Engineer: The target is a helix-turn-helix transcriptional regulator from Ruminococcus, possibly just one domain of it.

Target sequence: MKQTGLESISKAAGVSSQHLCRLFRQTLNCRPMEYITKRNIQAAKMLLAETQKTIDQIAGETGFCDSSYFCKIFQRFESITPSQFRSIEQAL

Starting minibinder sequence: LTVEIRQDGDDARVTFRSEDFEKSFTLDNVAGLRLARAIRVGDTTYIILERSEPPPPEEDGPPPPAMLAIALRDGRLHPIPPASVPQ

This is the structural model for those sequences.
């Protein structure tokens, strides 16, 4: 259910979703939804590092339907939990 | 650079210290953490920590890696993927 951004990108670029997937594979060597998810994870990293927003707030603000799924995906990209990431980035 | 690791129950407290720098943080749900290596490349110091017992995987995910990598640059700490550490 993380396909919403693909339709938006397809509409903005004026191409079909099939054509867009081909371009991402050929140009960026990744699928379009993977690229959108990576972007959202990068935004979450900035919020974790620079704010005190809760994990639930960050998940919602970065396009994840719930925080449990956000944490799972975050760990896949970053190898650590959002809580652990924040603790290191905000070390005193 | 000195790396001190203190286990406190289920959590690890890590302190990085040098002549003009000290940073501490707590990693929840980490056990058996030790310093594996530290290398300096340019103005960045890469610290690699290793877990002796990796945590159990999430229900649907791959197991978490046994290593943590942290880049220290300009007095700030940044977690990075271990594959990103220079050899």
């Amino acid at each position: 259910m993380k396909q919403t951004g693909l339709e938006s990108i397809s509409k903005a670029a004026g191409v079909s979703s099939q054509h867009l997937c081909r371009l991402f594979r050929q140009t960026l060597n990744c699928r379009p939804m993977e690229y959108i998810t990576k972007r959202n994870i990068q935004a979450a990293k900035m919020l974790l590092a620079e704010t005190q927003k809760t994990i639930d707030q960050i998940a919602g603000e970065t396009g994840f339907c719930d925080s449990s799924y956000f944490c799972k995906i975050f760990q896949r990209f970053e190898s650590i939990t959002p809580s652990q990431f924040r603790s290191i980035e905000q070390a005193l | 650079l000195t790396v001190e690791i203190r286990q406190d129950g289920d959590d690890a407290r890590v302190t990085f210290r040098s002549e003009d720098f000290e940073k501490s943080f707590t990693l929840d749900n980490v056990a058996g953490l030790r310093l594996a290596r530290a290398i300096r490349v340019g103005d960045t110091t890469y610290i690699i920590l290793e877990r002796s017992e990796p945590p159990p995987p999430e229900e649907d995910g791959p197991p978490p890696p046994a290593m943590l990598a942290i880049a220290l640059r300009d007095g700030r700490l940044h977690p990075i993927p271990p594959a990103s550490v220079p050899q």

Analyst: All the structures and outcomes we discuss are computed predictions, not experimental measurements.

Engineer: The first trial makes N29→D and A66→R in the binder. Which binds the target more tightly, this variant or the starting design?

Analyst: The variant is predicted to, so it becomes the baseline, the design to beat. Both positions lie in loops. Residue 29 only grazes the target's Q84, whether as an amide or an acid, and residue 66 makes no lasting contact as alanine or arginine. The contacts don't explain the gain.

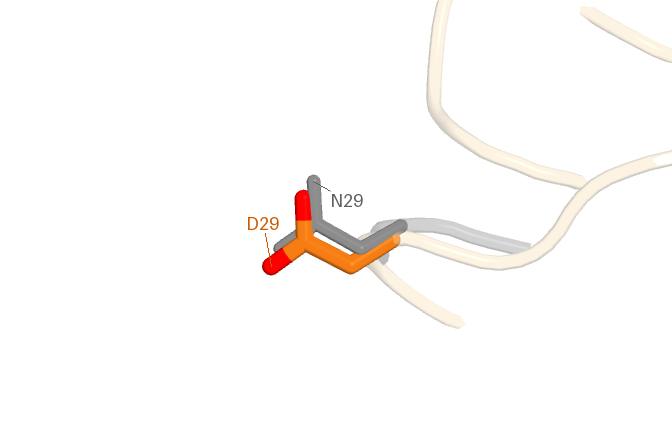
N29→D, with no target residue near enough to draw; close-ups show the old side chain in gray, the new one in orange and target residues in blue. Each close-up shows one of several predicted models, with close polar atoms joined by dashes; the text counts only contacts that most of the models share.

Engineer: With R37→E, M67→R and S84→E, does the binder hold the target more tightly than the baseline does?

Analyst: No, predicted binding is far weaker, and the variant can't be placed reliably on the target. The binder's R37 in strand 4, M67 in strand 6 and S84 in a loop all lack steady target contacts in the baseline. Each substitution alters charge, which might affect the fold, but the interface offers no explanation.

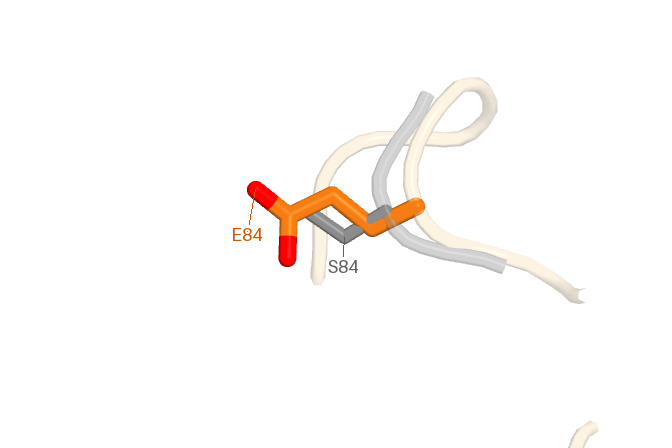
S84→E, overlaid on the baseline pose, with no target residue close enough to show.

Engineer: Do E58→D and I70→A disrupt the association?

Analyst: Yes, severely, in the prediction, leaving no trustworthy binding mode. The binder's loop residue E58 rests against the target's K72, and aspartate keeps the charge with less reach. I70, in strand 6, packs against I88 on a target helix. Alanine removes most of that hydrophobic side chain, a plausible cause, though the two substitutions aren't separated.

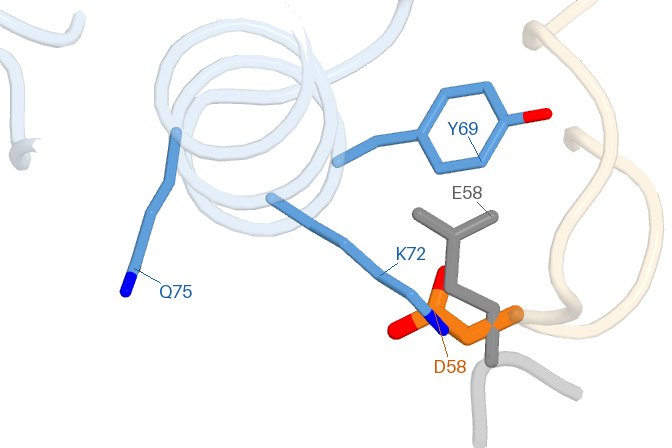
E58→D beside the target's Y69, K72 and Q75.

Engineer: What do L77→M and P79→L do to the strength of the complex?

Analyst: They are predicted to weaken it greatly, and the binder's position becomes uncertain. Both sit in strand 7. L77 touches the target's I88, while P79 nestles among the target's I80, F85, I88 and E89. The replacements are still hydrophobic, so shape may be what matters: leucine is bulkier and more flexible than proline's ring, and methionine lacks leucine's branch.

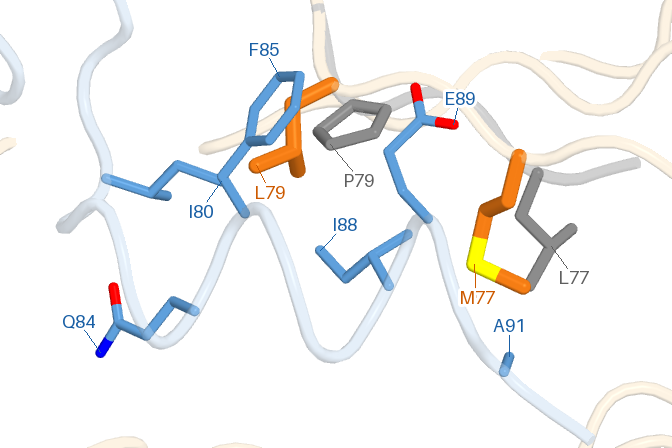
P79→L and L77→M on the baseline pose, near target residues including I80, F85, I88 and E89.

Engineer: Would K23→A, T26→H and L77→H hurt how this binder sticks to the target?

Analyst: Yes, they're predicted to hurt badly, and no convincing complex emerges. In binder strand 3, K23 hydrogen-bonds to the backbone of the target's A91 and lies against A91 and L92, which alanine is probably too short to reproduce. T26 bonds to the target's S87 through its backbone, which histidine could still do, although threonine suits a strand better. H77 would bring a polar ring to the target's I88. Any of these could contribute.

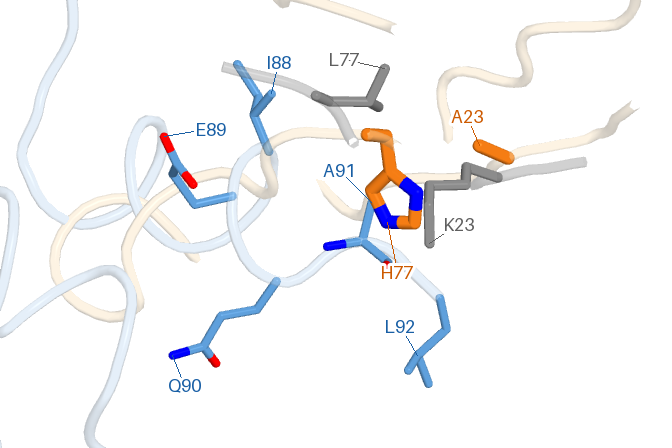
K23→A and L77→H, superimposed on the baseline pose by the target's I88, A91 and L92.

Engineer: What consequence do D8→R, R37→E and A38→I have for binding?

Analyst: Predicted binding becomes stronger, and all three join the baseline. Position 8 is in strand 1, positions 37 and 38 are in strand 4, and none engages the target steadily before or after. Isoleucine favors strands more than alanine does, so a better-supported fold is conceivable, but the contacts give no answer. R37→E also appeared in the second trial, so its presence needn't spoil a design.

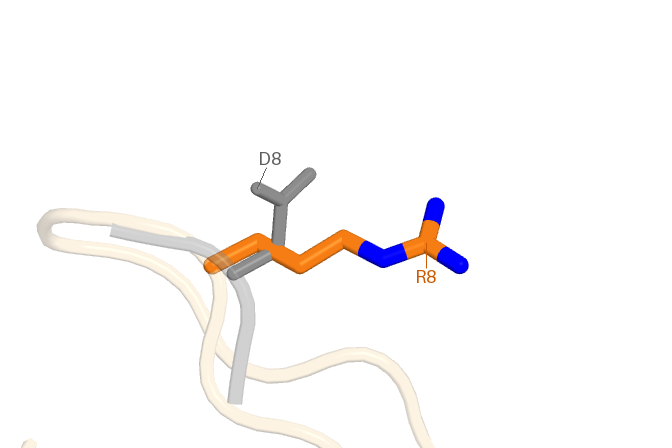
D8→R, too far from the target for any of its residues to appear.

Engineer: Now compare S24→A, F25→I and P64→W with the baseline. Which binds more tightly?

Analyst: The baseline, by a wide predicted margin. In strand 3, the binder's S24 has a backbone-to-backbone hydrogen bond with the target's L92, whereas A24 merely brushes A91 and L92. I25 keeps F25's partners, the target's S87, I88 and A91, but with a smaller, nonaromatic surface. In a loop, W64 settles against the target's Q75 and T81, where proline hardly reached Q75. The binder's L77 also loses the target's I88. The added loop packing apparently can't offset the rest.

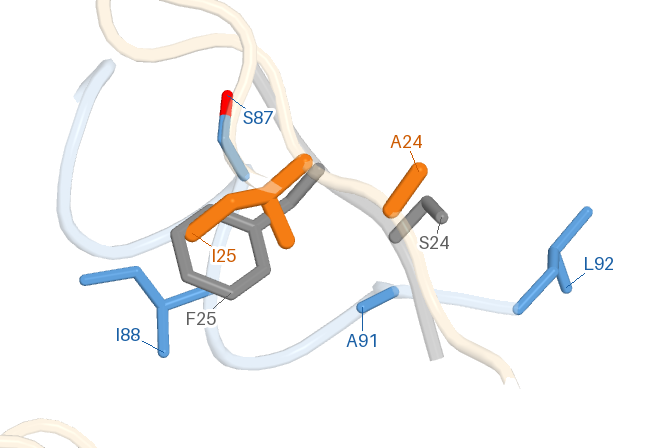
F25→I and S24→A alongside the target's S87, I88, A91 and L92.

Engineer: Do R51→L and I70→F give tighter binding than the baseline?

Analyst: No, it's predicted to be much weaker, and the binder shifts. In strand 5, R51 skims the target's S79 and Q84, while L51 packs against S79. F70 retains the target's I88 and reaches L92. The binder's F25, P55 and E58 gain contacts with the target's L92, Q75 and R76, respectively, but its K23 loses both the hydrogen bond to A91 and the packing on A91 and L92. Perhaps the larger ring displaces that edge, though R51→L may share the blame.

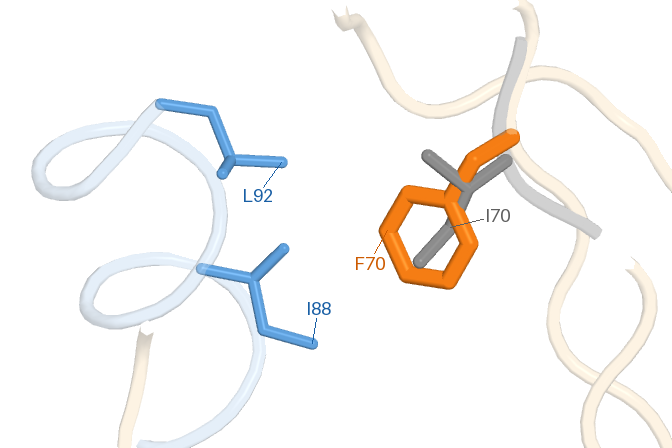
I70→F near the target's I88 and L92, with the old binder laid onto the new pose.

Engineer: Is the association disrupted by D28→R, D60→Q and L77→V?

Analyst: Yes, heavily, according to the prediction, with no dependable placement of the binder. D28, in strand 3, hydrogen-bonds to the target's S83 and, through its own backbone, to Q84. A short carboxylate is a good acceptor for a serine hydroxyl, whereas arginine is a long, positive donor. The binder's loop residue D60 only brushes the target's K72, and valine at 77 has less reach toward the target's I88. The charge reversal is a reasonable suspect, but it isn't isolated.

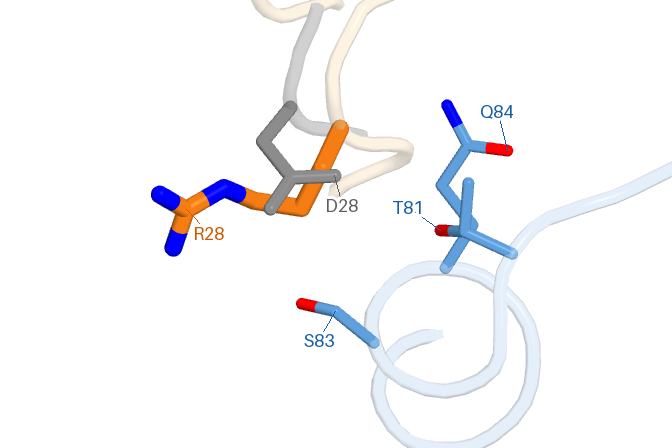
D28→R, set on the baseline pose next to the target's T81, S83 and Q84.

Engineer: How do E22→Q and L68→H affect the strength of the complex?

Analyst: They sharply reduce its predicted strength, and the pose is left unresolved. E22, in strand 3, scarcely meets the target's L92. L68, in strand 6, lies against the target's I80 and I88. Putting polar histidine against those isoleucines seems the likelier problem, although removing the charge at 22 could matter too.

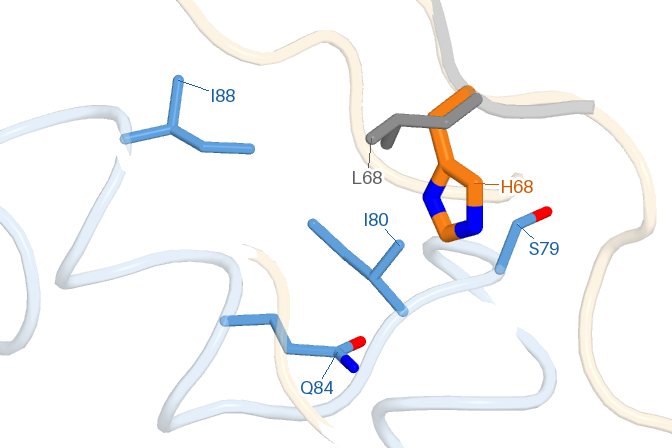
L68→H on the baseline pose, with the target's S79, I80, Q84 and I88.

Engineer: Would S24→A, D28→E and E58→T harm the binder's hold?

Analyst: Yes, they're predicted to weaken it, though less drastically than the preceding trial. This time A24 keeps the backbone bond to the target's L92, so that bond doesn't require serine. E28 preserves aspartate's bonds to the target's S83 and Q84, and T58 packs against the target's K72, which E58 doesn't steadily touch in this baseline. The longer glutamate may be costlier to hold in place, but the contacts themselves don't account for the decline.

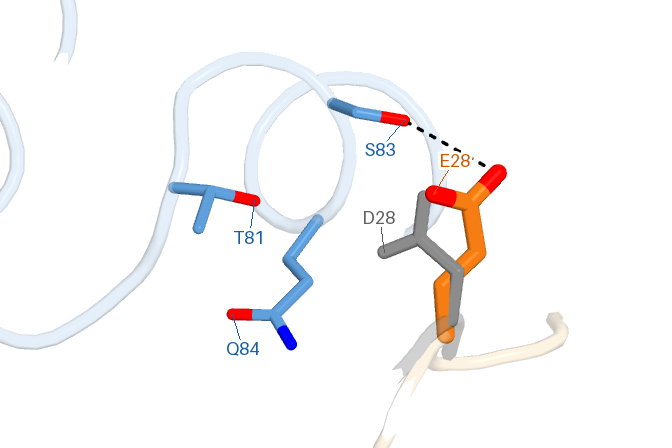
D28→E facing the target's T81, S83 and Q84.

Engineer: What follows for binding from K23→L and L77→H?

Analyst: It becomes far weaker in the prediction, with no credible docked arrangement. Leucine could imitate the greasy stem of the binder's K23 against the target's A91 and L92, but it has no amine to offer the A91 backbone. Histidine again replaces a hydrophobic neighbor of the target's I88. Both trials that alter K23 include L77→H, so their effects can't be untangled.

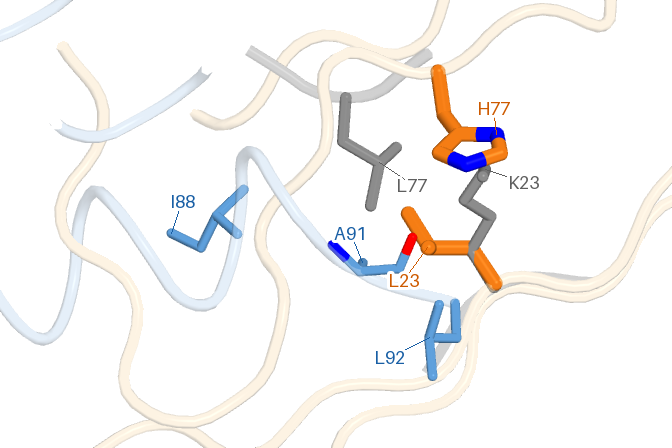
K23→L and L77→H, overlaid on the baseline pose near the target's I88, A91 and L92.

Engineer: Between the baseline and a variant with F25→V, E59→Y and I70→P, which is the tighter binder?

Analyst: The baseline is predicted to be far tighter, and the variant has no well-defined pose. Valine would cover less of the target's S87, I88 and A91 than F25 does. Proline at 70 replaces another partner of I88 and, lacking a backbone NH, may distort strand 6. The binder's E59 is a loop residue with no stable target contact to lose.

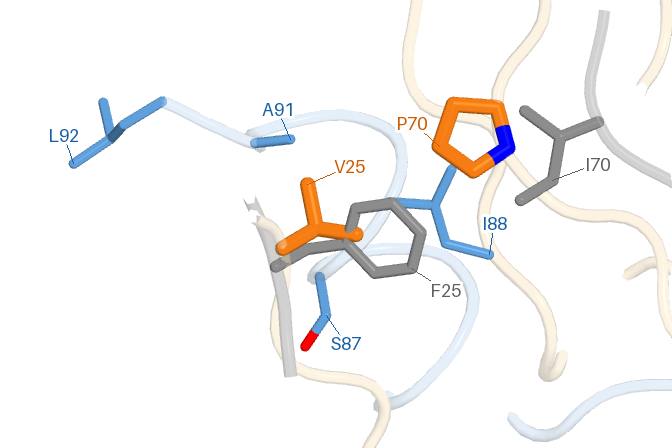
F25→V and I70→P on the baseline pose, beside the target's S87, I88, A91 and L92.

Engineer: Does a variant with F25→L, R51→I and E59→Y bind more tightly?

Analyst: No, it's expected to bind far more weakly, and where it sits is unclear. Leucine keeps position 25 hydrophobic but gives up the flat ring lying on the target's helix. Isoleucine at 51 removes a charge at the fringe of the target's S79 and Q84, and E59→Y recurs in the loop. The ring may matter, but these companions prevent a firm conclusion.

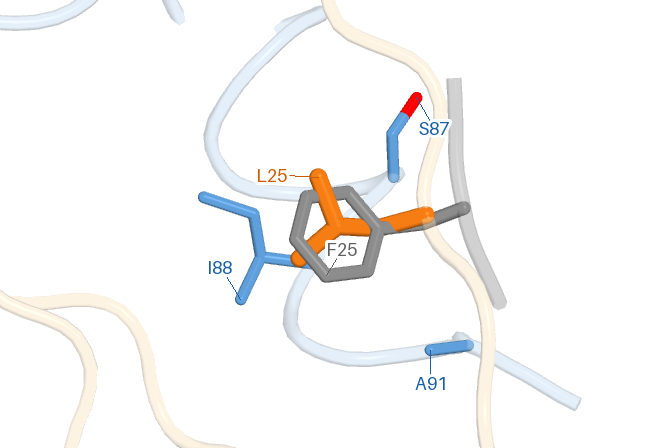
F25→L, superimposed on the baseline pose with the target's S87, I88 and A91.

Engineer: Do E59→A and P65→V interfere with the association?

Analyst: Yes, the predicted disruption is large, and no reliable pose remains. Both are loop positions. The binder's E59 has no steady partner on the target, while P65 rests on the target's S79. Valine is similar in size to proline but doesn't lock the backbone, so the loop may lose a useful shape.

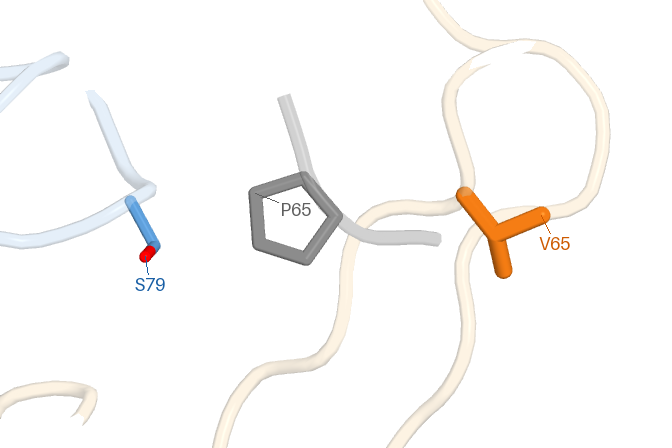
P65→V on the baseline pose, next to the target's S79.

Engineer: What do F16→I, M67→R and G75→K do to the complex?

Analyst: They're predicted to strengthen it, and all three are carried forward. They sit in strand 2, strand 6 and a loop, respectively, with no persistent target contact before or after. The binder's L68 even loses its packing on the target's I80, and L77 its packing on I88, so the contacts don't explain the improvement. With R37→E and M67→R now both in the baseline, S84→E looks the more suspect member of the second trial, though the backgrounds differ.

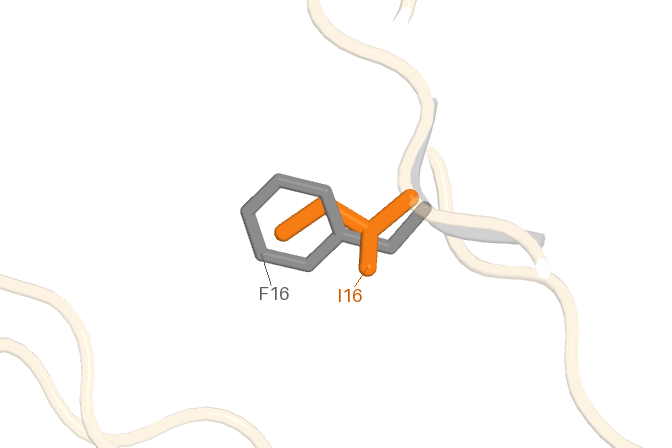
F16→I, with no target residue within drawing range.

Engineer: Would F25→M and P65→I hurt binding?

Analyst: Yes, they're predicted to hurt a great deal, leaving the binder without a settled position. Methionine offers a flexible chain where F25 lays a rigid ring on the target's S87, I88 and A91. Isoleucine, like valine earlier, removes the proline constraint beside the target's S79. Either could be responsible.

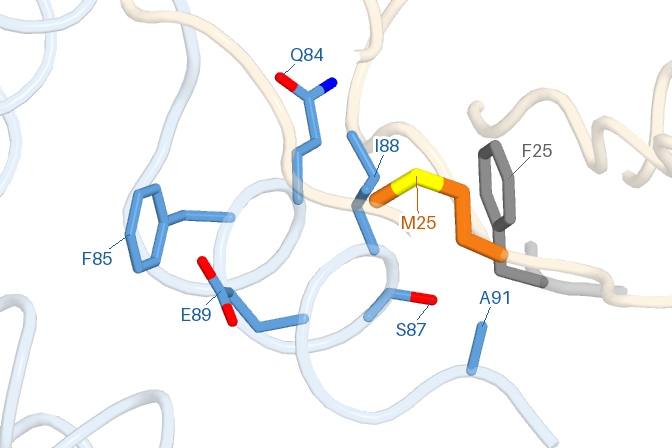
F25→M, overlaid on the baseline pose among target residues including S87, I88 and A91.

Engineer: Which design is best overall?

Analyst: The one combining D8→R, F16→I, N29→D, R37→E, A38→I, A66→R, M67→R and G75→K. It has a confidently modelled interface and is predicted to bind far better than the starting design.

Final sequence: LTVEIRQRGDDARVTIRSEDFEKSFTLDDVAGLRLAEIIRVGDTTYIILERSEPPPPEEDGPPPPRRLAIALRDKRLHPIPPASVPQ

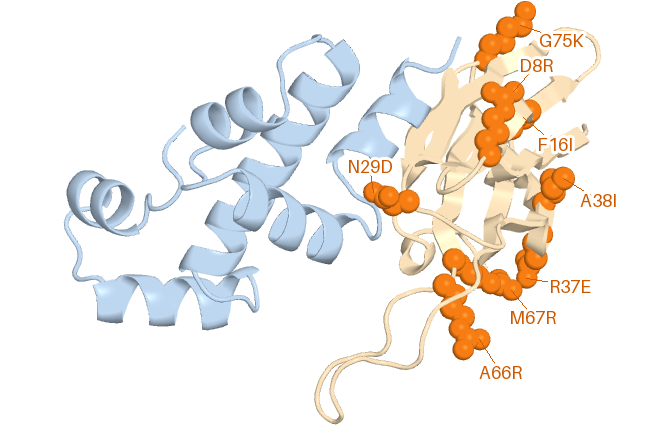
The whole final complex, with the target in pale blue, the binder in pale orange and side chains that differ from the start as orange spheres.

Engineer: So what does this target want from a binder?

Analyst: The predictions favor a hydrophobic cradle around the target's I88, formed by the binder's F25, L27, I70 and P79, with P79 also meeting the target's I80, F85 and E89. Around it, binder strand 3 supplies hydrogen bonds: K23 to the target's A91 backbone, the backbones of S24 and T26 to L92 and S87, and D28 to S83 and Q84. The binder's H78 bonds to the target's E89, and P65 rests on S79.

That suggests keeping an aromatic ring at 25, aliphatic side chains at 27 and 70, prolines at 65 and 79, a long donor at 23, a short acid at 28 and a hydrogen-bonding side chain at 78. The predictions disfavor resizing the cradle residues or placing histidine at 68 or 77, even though those leucines' contacts can lapse. Substitutions always came in groups, and L27 and H78 were never varied, so these preferences are inferences. Every predicted gain came from positions with little or no target contact, so the favored approach is to preserve the binding face and vary the scaffold around it.